Target, a DUF3795 domain-containing protein from Lentisphaerota: MPINISPCGLVCSRCDAYRATQENSAEKLELVAADWRKRYHCDEIRAESIACDGCMTEGGRKCHHCEYSCPIRPCAISKGVKLCSECAEYPCAKLKEFYSFAPERSEAMKKMLDAIAEVEKKMHSAF

Starting nanobody: QVQLQESGGGLVQAGGSLRLSCAASGNTDLILGQGWYRQAPGKERELVASILSDGDTNYADSVKGRFTISRDNAKNTVYLQMNSLKPEDTAVYYCAAYELEETGPDPSGFSLYEYWGQGTQVTVSS

The predicted pose of the binder on its target:
């Protein structure tokens, strides 16, 4: 499965809902939905509400939260960047506030963006 | 860990073409960038072409319009198509990859690693 990284640094290609969606497995997607209902204490989570083709995929399915609530995806689209690390304002207050709602996962996402920026510097900006 | 294997080097006359291949094996799902470097005798190793995980490519000025980097994700293989070769392109060509690996049980325990192939000789005769 090709690597797919969201603007905020989440690795979509490692997300259970994304993987189940790309495999076309309704059975696996329902297992993910059941797990997320328990993990996030939200009985409203259903397979169809978490199906995902990656948040930056044009015309693709998006998790309900990503489609209607995420502040990062719309910002990345409006600025024409694929990753927040490509933005001139990185790291910005909007991204820091977004990370504050998931402090355990935010360090990994930040490290992912920083690693991508380092590779870009080594392999692209060096010219 | 990632292992890189180059192939496709050789002797070619000026104006000719070669295609280099770099097959990646091992833990390849977090490779963030791949590229081709070259080192001519008595010179420092230099980046020739790169391809990032999102598909964006870049090239050294000396090869723009002549060399093309591409990637086949199904085969985990990166290619360097070299056209209109010149004697100045004579070098050992190295494939490189930058890969993010987990260094501990914590999600924040990632480290960026640099992997190299063993090199393949390209010789362009006048």
């Amino acid at each position: 499965m090709p690597i797919n990284i969201s603007p905020c640094g989440l690795v979509c290609s490692r997300c259970d809902a994304y993987r189940a969606t790309q495999e076309n497995s309704a059975e696996k997607l329902e297992l993910v939905a059941a797990d997320w209902r328990k993990r996030y204490h939200c009985d409203e989570i259903r397979a169809e509400s978490i199906a995902c083709d990656g948040c930056m995929t044009e015309g693709g399915r998006k998790c309900h939260h990503c489609e209607y609530s995420c502040p990062i995806r719309p910002c990345a689209i409006s600025k024409g960047v694929k990753l927040c690390s490509e933005c001139a304002e990185y790291p910005c207050a909007k991204l820091k506030e977004f990370y504050s709602f998931a402090p355990e996962r935010s360090e990994a996402m930040k490290k992912m963006l920083d690693a991508i920026a380092e590779v870009e510097k080594k392999m692209h900006s060096a010219f | 860990q990632v292992q890189l294997q180059e192939s496709g080097g050789g002797l070619v006359q000026a104006g000719g073409s070669l295609r280099l291949s770099c097959a990646a094996s091992g833990n390849t799902d977090l490779i963030l960038g791949q590229g081709w470097y070259r080192q001519a005798p008595g010179k420092e190793r230099e980046l020739v072409a790169s391809i990032l995980s999102d598909g964006d490519t870049n090239y050294a000025d000396s090869v723009k319009g002549r060399f093309t980097i591409s990637r086949d994700n199904a085969k985990n293989t990166v290619y360097l198509q070299m056209n209109s070769l010149k004697p100045e392109d004579t070098a050992v060509y190295y494939c490189a990859a930058y890969e993010l690996e987990e260094t501990g049980p914590d999600p924040s325990g990632f480290s960026l690693y640099e992997y190299w192939g063993q090199g393949t000789q390209v010789t362009v005769s006048s």

The site is mainly a helical stretch of the target from E107 to H124, together with R14 and loop residues such as I3, I5, K82 and F127. At the start, the binder's CDR1 lies against target I3, R14 and the middle of that stretch. CDR2 and nearby framework residues cover the end around target M123, H124 and F127, while CDR3 runs alongside the helix.

Numbering is sequential along each chain and follows no antibody scheme. Every mutation is in the binder. Nothing here was measured: all structures and effects on binding are a model's predictions.

## Step 1: L52P+N58D

Statement: L52P+N58D would impair recognition of the target. True?

Prediction: True, recognition would be greatly impaired.

In CDR2, L52 rests against target E120 and H124, and N58 against H124 and F127. Proline only grazes target M123, while D58 trades its packing for hydrogen bonds to H124 and the S125 backbone. Binder L30 also loses target M112, and binder D54 loses its salt bridge to K82. The new polar contacts apparently cannot make up for these losses, and proline may also distort the loop.

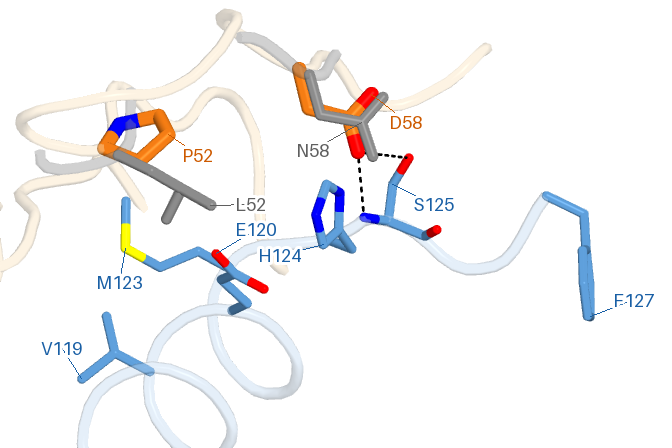
L52P+N58D near target E120, M123, H124, S125 and F127, with old side chains gray, new ones orange and target residues blue. These views use one predicted model apiece and draw its polar contacts as dashes; the text goes by what most predictions agree on, which may be fewer bonds.

## Step 2: D29S+D56R

Can D29S+D56R be regarded as beneficial for engagement of the target?

Prediction: No, it is highly detrimental.

D29 in CDR1 forms a salt bridge with target R14, which neutral serine cannot keep. In CDR2, R56 pairs with target E86 and E120, replacing a backbone hydrogen bond to H124. Elsewhere, binder L30, D54 and F110 lose target M112, K82 and A108, respectively. The charge gains come with losses across the interface, and neither mutation can be singled out.

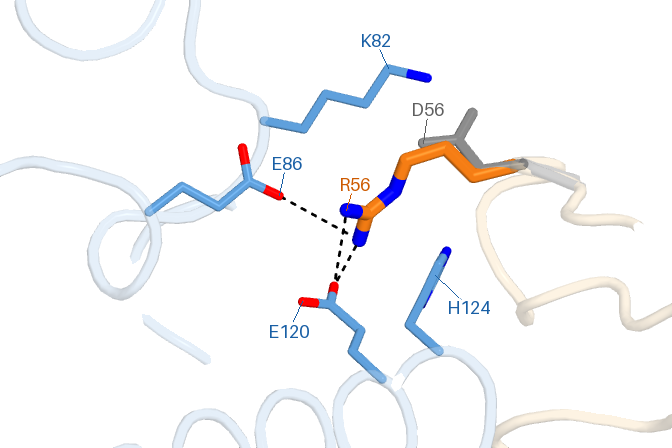
D56R with target K82, E86, E120 and H124.

## Step 3: L52Y+E102A

Does the L52Y+E102A variant outperform the running best at binding?

Prediction: No, it underperforms by a wide margin.

The model cannot place this variant reliably, so only the old contacts offer clues. Tyrosine may be too bulky for the space L52 fills beside target E120 and H124. Alanine removes the charge through which E102, in CDR3, pairs with target R14.

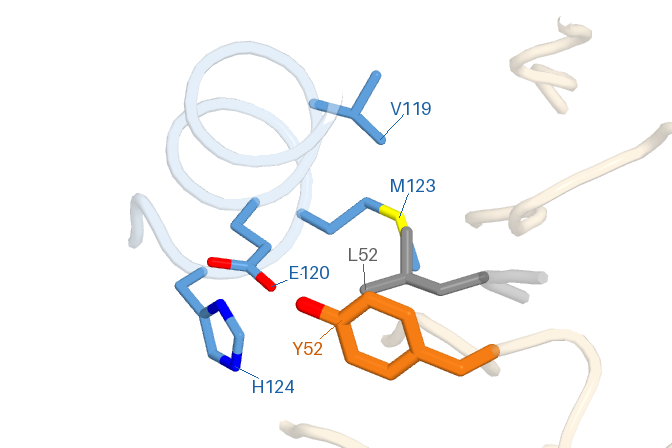
L52Y with target V119, E120, M123 and H124.

## Step 4: L30V+N58H

Which direction does binding move with L30V+N58H?

Prediction: Sharply downward.

L30 in CDR1 spans target I3, R14 and M112, and the shorter valine no longer reaches R14. H58 stays against target H124 but gives up F127. Although binder L52 picks up target M123, coverage thins at both ends of the site. That may contribute, but the contacts do not fully explain so large a drop.

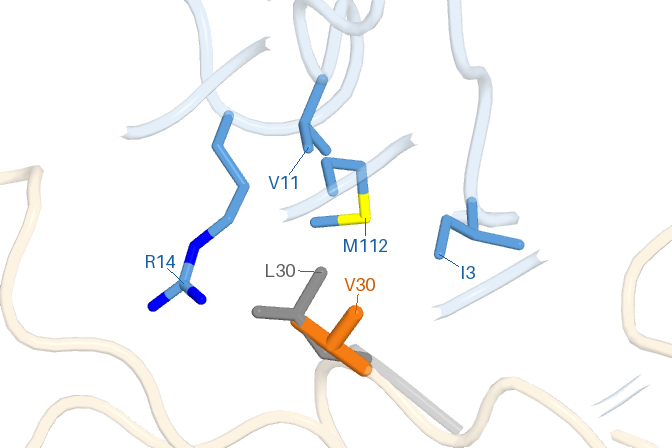
L30V with target I3, V11, R14 and M112.

## Step 5: L30P+G109I

What does L30P+G109I do to binding?

Prediction: It weakens binding severely.

No dependable binding arrangement emerges. Proline replaces the leucine lying against target I3, R14 and M112, and restricts the CDR1 backbone. G109 in CDR3 only brushes target K111, but glycine allows turns that branched isoleucine resists. Either mutation could upset the shape of its loop.

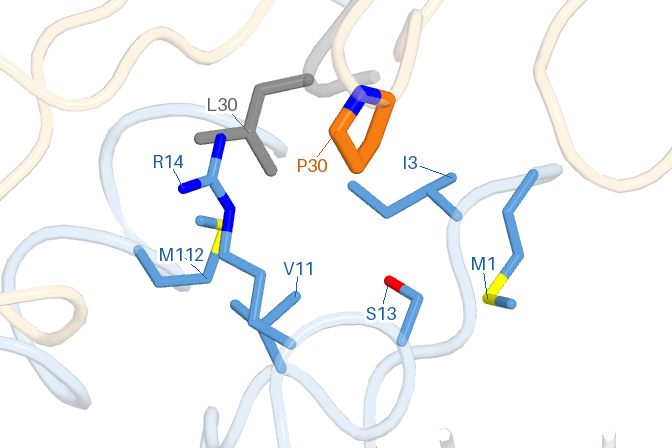
L30P with target I3, V11, R14 and M112.

## Step 6: Y59F+P107K

Statement: Y59F+P107K would impair recognition of the target. True?

Prediction: Not true; recognition stays about steady.

Position 59 in CDR2 only skims target F127, with or without its hydroxyl. P107 in CDR3 lightly touches target A108, and lysine finds no lasting partner. Binder S108 loses its contact with target E107. Both mutations sit at the rim, which probably explains the tolerance. The starting design remains the running best.

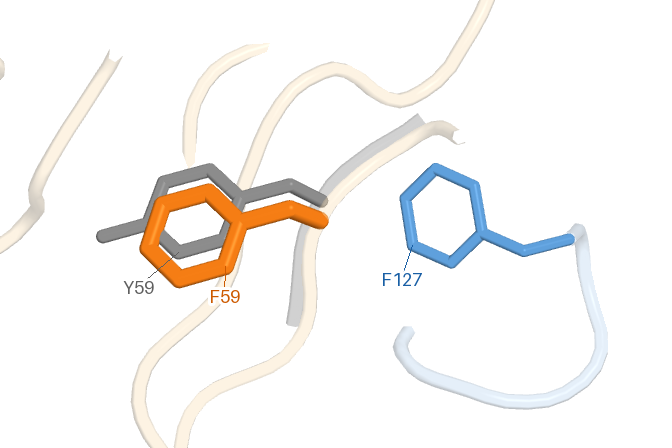
Y59F beside target F127.

## Step 7: L32Y+Q34W

Can L32Y+Q34W be regarded as beneficial for engagement of the target?

Prediction: No, it is strongly detrimental.

L32 in CDR1 fits against target A115, I116 and V119, a nonpolar patch well suited to leucine. Q34 sits at the edge of target M123. With large aromatic rings at both positions, the model finds no convincing complex. Crowding against the helix is a plausible cause.

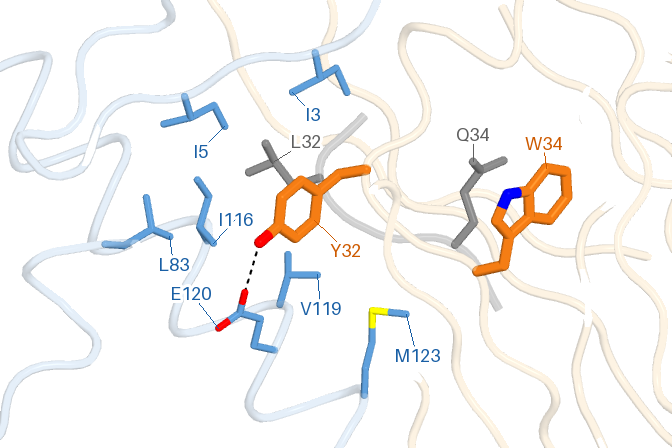
L32Y+Q34W with target I116, V119, E120 and M123.

## Step 8: L30H+S53R+S108M

Does the L30H+S53R+S108M variant outperform the running best at binding?

Prediction: No, it falls far short.

Histidine makes position 30 more polar beside target I3 and M112. Arginine puts a charge into CDR2 near the nonpolar I3. Methionine enlarges CDR3's S108, which lies against target E107 and hydrogen-bonds through its backbone to K111. The variant's placement is too uncertain to show which change matters.

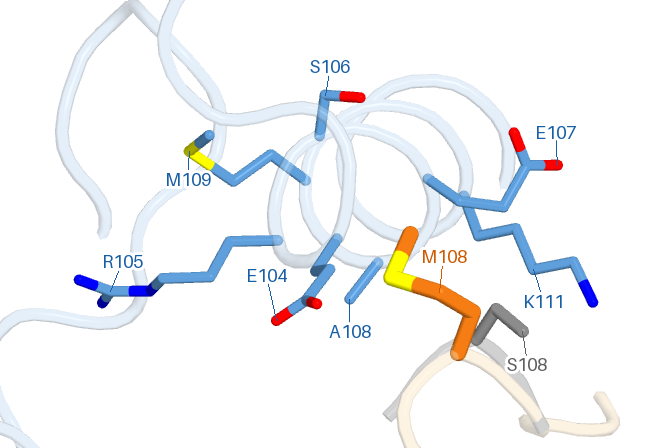
S108M near target E107, A108 and K111, with the variant laid onto the earlier design's pose.

## Step 9: L52S+Y98I

Which direction does binding move with L52S+Y98I?

Prediction: Steeply downward.

Y98 in CDR3 spreads its ring over target V119, K122 and M123, while L52 meets E120 and H124. Both replacements are smaller, so they probably leave the end of the helix poorly covered. This is inferred from the old contacts, as the variant has no trustworthy docked structure.

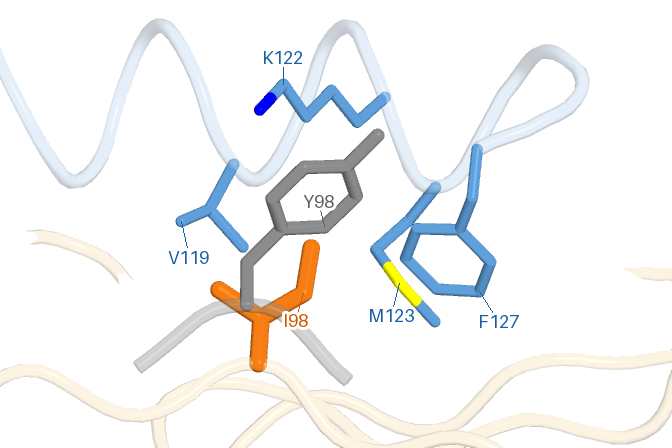
Y98I with target V119, K122, M123 and F127.

## Step 10: S53Y+E102Y

What does S53Y+E102Y do to binding?

Prediction: It strengthens binding.

S53 hardly reaches target I3, whereas tyrosine settles against I3, I5 and I116, a nonpolar cluster that suits an aromatic ring. Y102 lies against target R14 in place of the glutamate's salt bridge. Binder F110 gains target M112 and a backbone hydrogen bond to K111.

There are costs: binder D29 loses its salt bridge to R14, L30 loses M112, and L100 loses A115. The added packing seems to outweigh them. Both mutations are carried forward in the new running best.

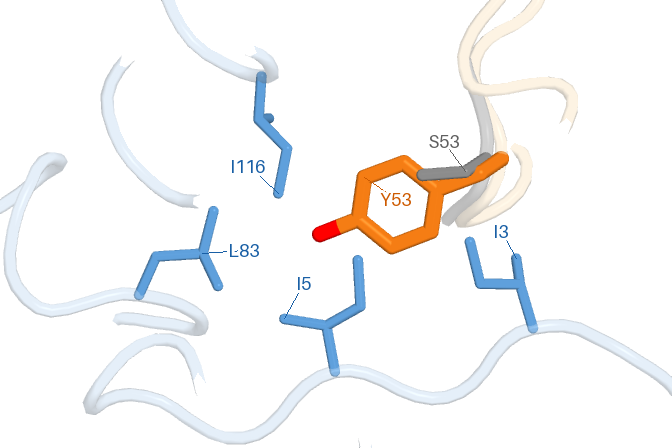
S53Y with target I3, I5, L83 and I116.

## Step 11: Y102E+S108D

Statement: Y102E+S108D would impair recognition of the target. True?

Prediction: Not true; recognition is essentially unchanged.

The restored E102 makes no stable contact, and D108 only skims the target around E107, A108 and K111. Binder F110 loses its packing against K111 and M112. In return, binder D29 regains target R14, and L30 reaches V11 and M112.

Since this variant keeps Y53 and holds its level without Y102, Y53 may be the more useful of the two tyrosines, though S108D clouds the comparison. The running best is unchanged.

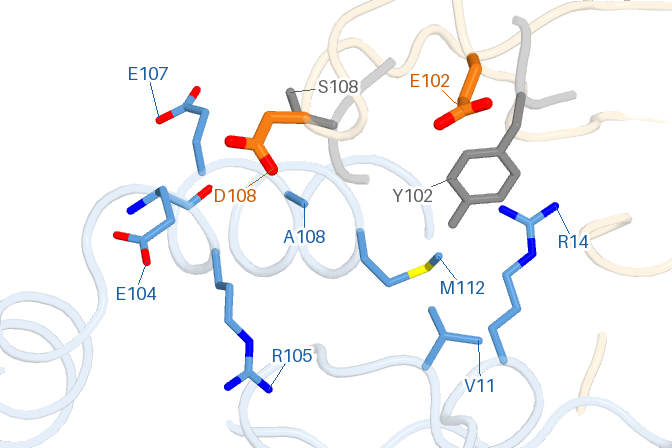
Y102E+S108D with target R14, E104, R105, E107 and A108.

## Step 12: Q34E+N58K+L100V

Can Q34E+N58K+L100V be regarded as beneficial for engagement of the target?

Prediction: Yes, it is beneficial.

In the running best, N58 contacts only target H124. Lysine reaches F127 as well, plausibly because its long hydrocarbon stem can lie along a ring. Binder D56 recovers its backbone hydrogen bond to H124. E34 remains marginal to target M123, and V100 in CDR3 keeps leucine's contact with M112.

The clearest structural change is around K58, but no mutation is tested alone. All three are carried forward in the new running best.

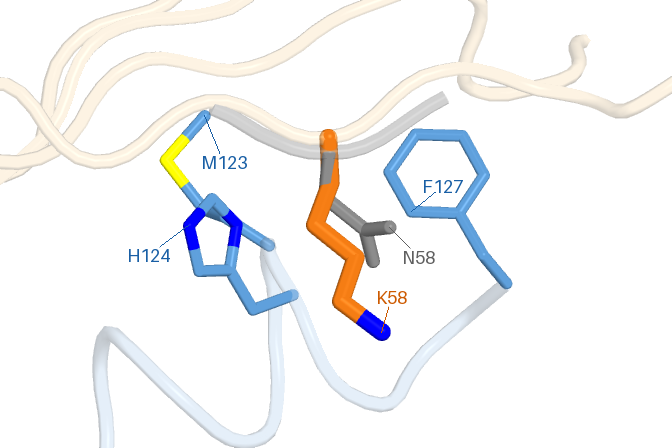
N58K with target M123, H124 and F127.

## Step 13: L30S+Y102F+S108W

Does the L30S+Y102F+S108W variant outperform the running best at binding?

Prediction: No, it underperforms.

S30 gives up leucine's packing against target I3 and R14. F102 keeps R14 and adds M112. W108 retains target A108 but loses E107 and the backbone hydrogen bond to K111. Binder F110 also loses its bond to K111 while gaining A115, and P107 leaves A108. The bulky tryptophan may shift CDR3 away from its backbone anchors.

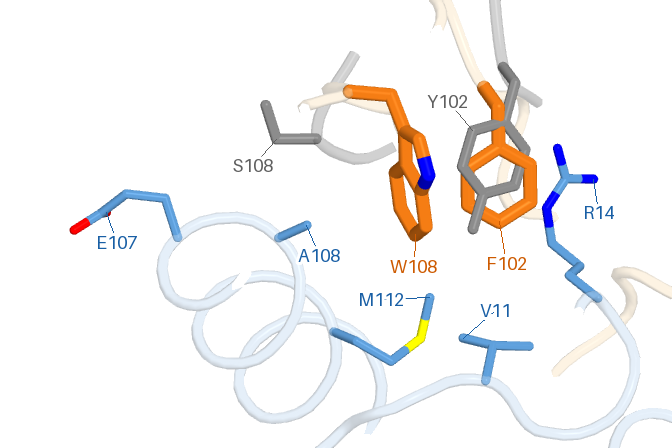
Y102F+S108W with target R14, E107, A108 and M112.

## Step 14: L30S+D56R

Which direction does binding move with L30S+D56R?

Prediction: Nowhere; it stays roughly flat.

S30 again makes little contact, but binder D29 now engages target M1 and forms a backbone hydrogen bond with I3. R56 exchanges the bond to target H124 for a salt bridge with E86. Binder L47 loses target M123, S50 loses its hydrogen bond to that residue, and L52 loses H124.

Gains and losses appear to balance, so neither mutation is necessarily harmful in every setting. The running best stays as it is.

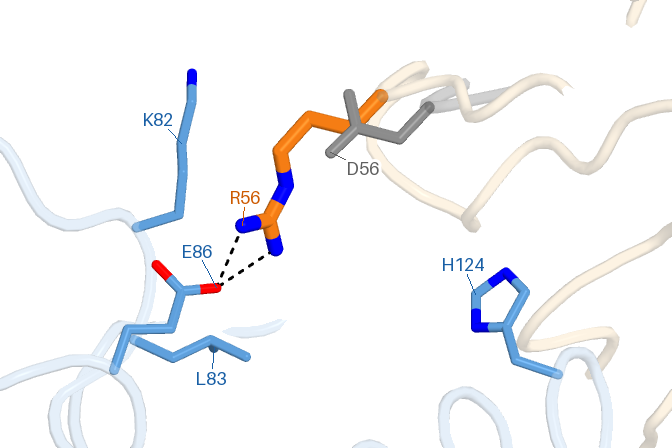
D56R with target K82, L83, E86 and H124.

## Step 15: S50Q+Y53M

What does S50Q+Y53M do to binding?

Prediction: It weakens binding.

The small S50 in CDR2 hydrogen-bonds to target H124 and the M123 backbone. Glutamine still touches M123 but makes neither bond, perhaps because it is too long. M53 keeps target I5 and I116 but misses I3, which tyrosine covers. Binder L52 and D56 also lose H124, so both the polar anchoring and the nonpolar coverage shrink.

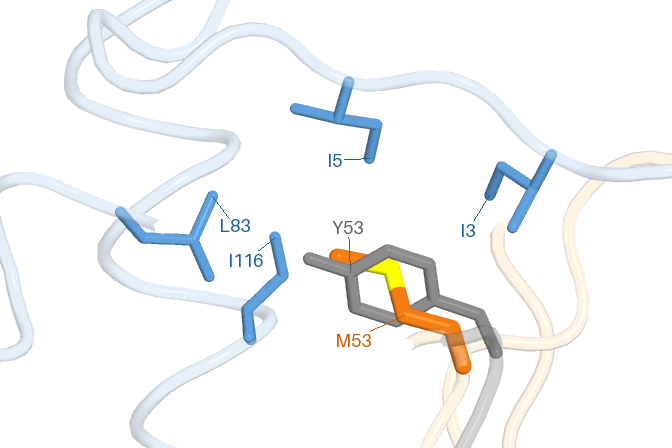
Y53M with target I3, I5, L83 and I116.

## Step 16: L30S+V100N

Statement: L30S+V100N would impair recognition of the target. True?

Prediction: True, recognition would be badly impaired.

S30 swaps leucine's packing for a hydrogen bond to target R14. N100 touches target M112 and A115, placing a polar amide on a nonpolar surface. Binder L32 gains M112 and F110 gains A115, but S108 loses E107, A108 and its bond to K111.

Because L30S is tolerated in step 14, suspicion leans toward N100 and the cost of shielding an amide from water. D56R may have compensated in that step, however.

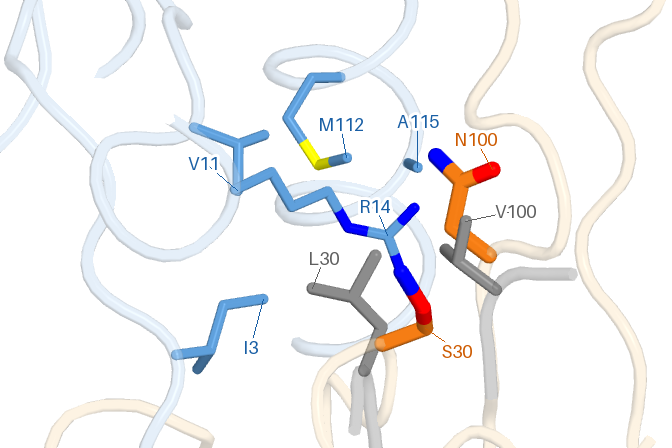
L30S+V100N with target I3, R14, M112 and A115.

## Step 17: L30P+G33S+Y102N

Can L30P+G33S+Y102N be regarded as beneficial for engagement of the target?

Prediction: No, it is very detrimental.

The model settles on no reliable pose. Proline again constrains CDR1, serine adds a side chain where G33 approaches target V119 and M123, and asparagine removes the ring beside target R14. Both variants containing L30P fare poorly, although each carries other mutations.

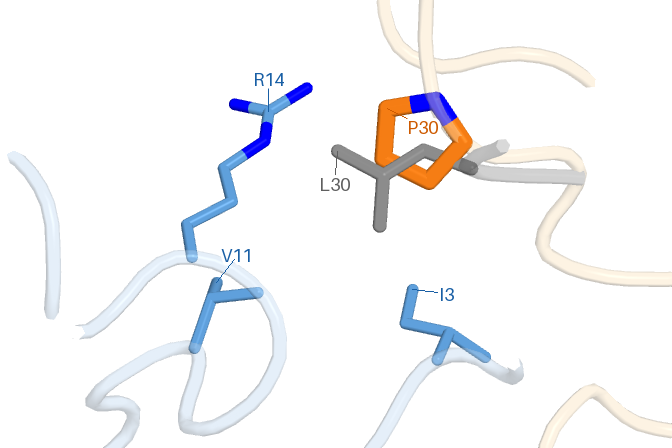
L30P with target I3, V11 and R14.

## The final design

The best design overall comes from step 12 and carries Q34E+S53Y+N58K+L100V+E102Y. It is predicted to bind far better than the start, and its interface is modelled with confidence.

Final sequence: QVQLQESGGGLVQAGGSLRLSCAASGNTDLILGEGWYRQAPGKERELVASILYDGDTKYADSVKGRFTISRDNAKNTVYLQMNSLKPEDTAVYYCAAYEVEYTGPDPSGFSLYEYWGQGTQVTVSS

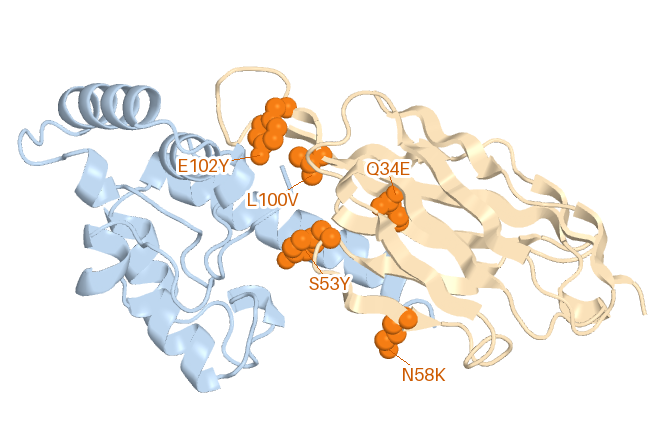
The whole final complex, with the target pale blue, the binder pale orange and side chains that differ from the start shown as orange spheres.

## What this target wants

The predictions favor broad nonpolar coverage of the target's helix and the neighboring I3 and I5. On the binder, that means L32 against A115, I116 and V119, an aromatic Y98 across V119, K122 and M123, and L112 beside E118 and V119. Tyrosine at 53 spans target I3, I5 and I116, while valine or leucine at 100 and F110 cover M112. Leucine at 30 and tyrosine at 102 meet target R14, though each can be replaced in some combinations.

At the target's C-terminal end, the favored binder has a small hydrogen-bonding S50, a medium-sized L52 and a long K58 around M123, H124 and F127, supported by framework L47 and A60. Binder D54 pairs with target K82, and the backbone at 108 and 110 anchors CDR3 to K111. Rim positions 59 and 107 appear more tolerant.

Since mutations always come in combination, the warnings are provisional. The predictions disfavor proline at 30 or 52, paired large rings at 32 and 34, a smaller side chain at 98, a polar one at 100, and added bulk at 50 or 108. In these models, new salt bridges do not bring better binding when established packing and hydrogen bonds are lost along the way.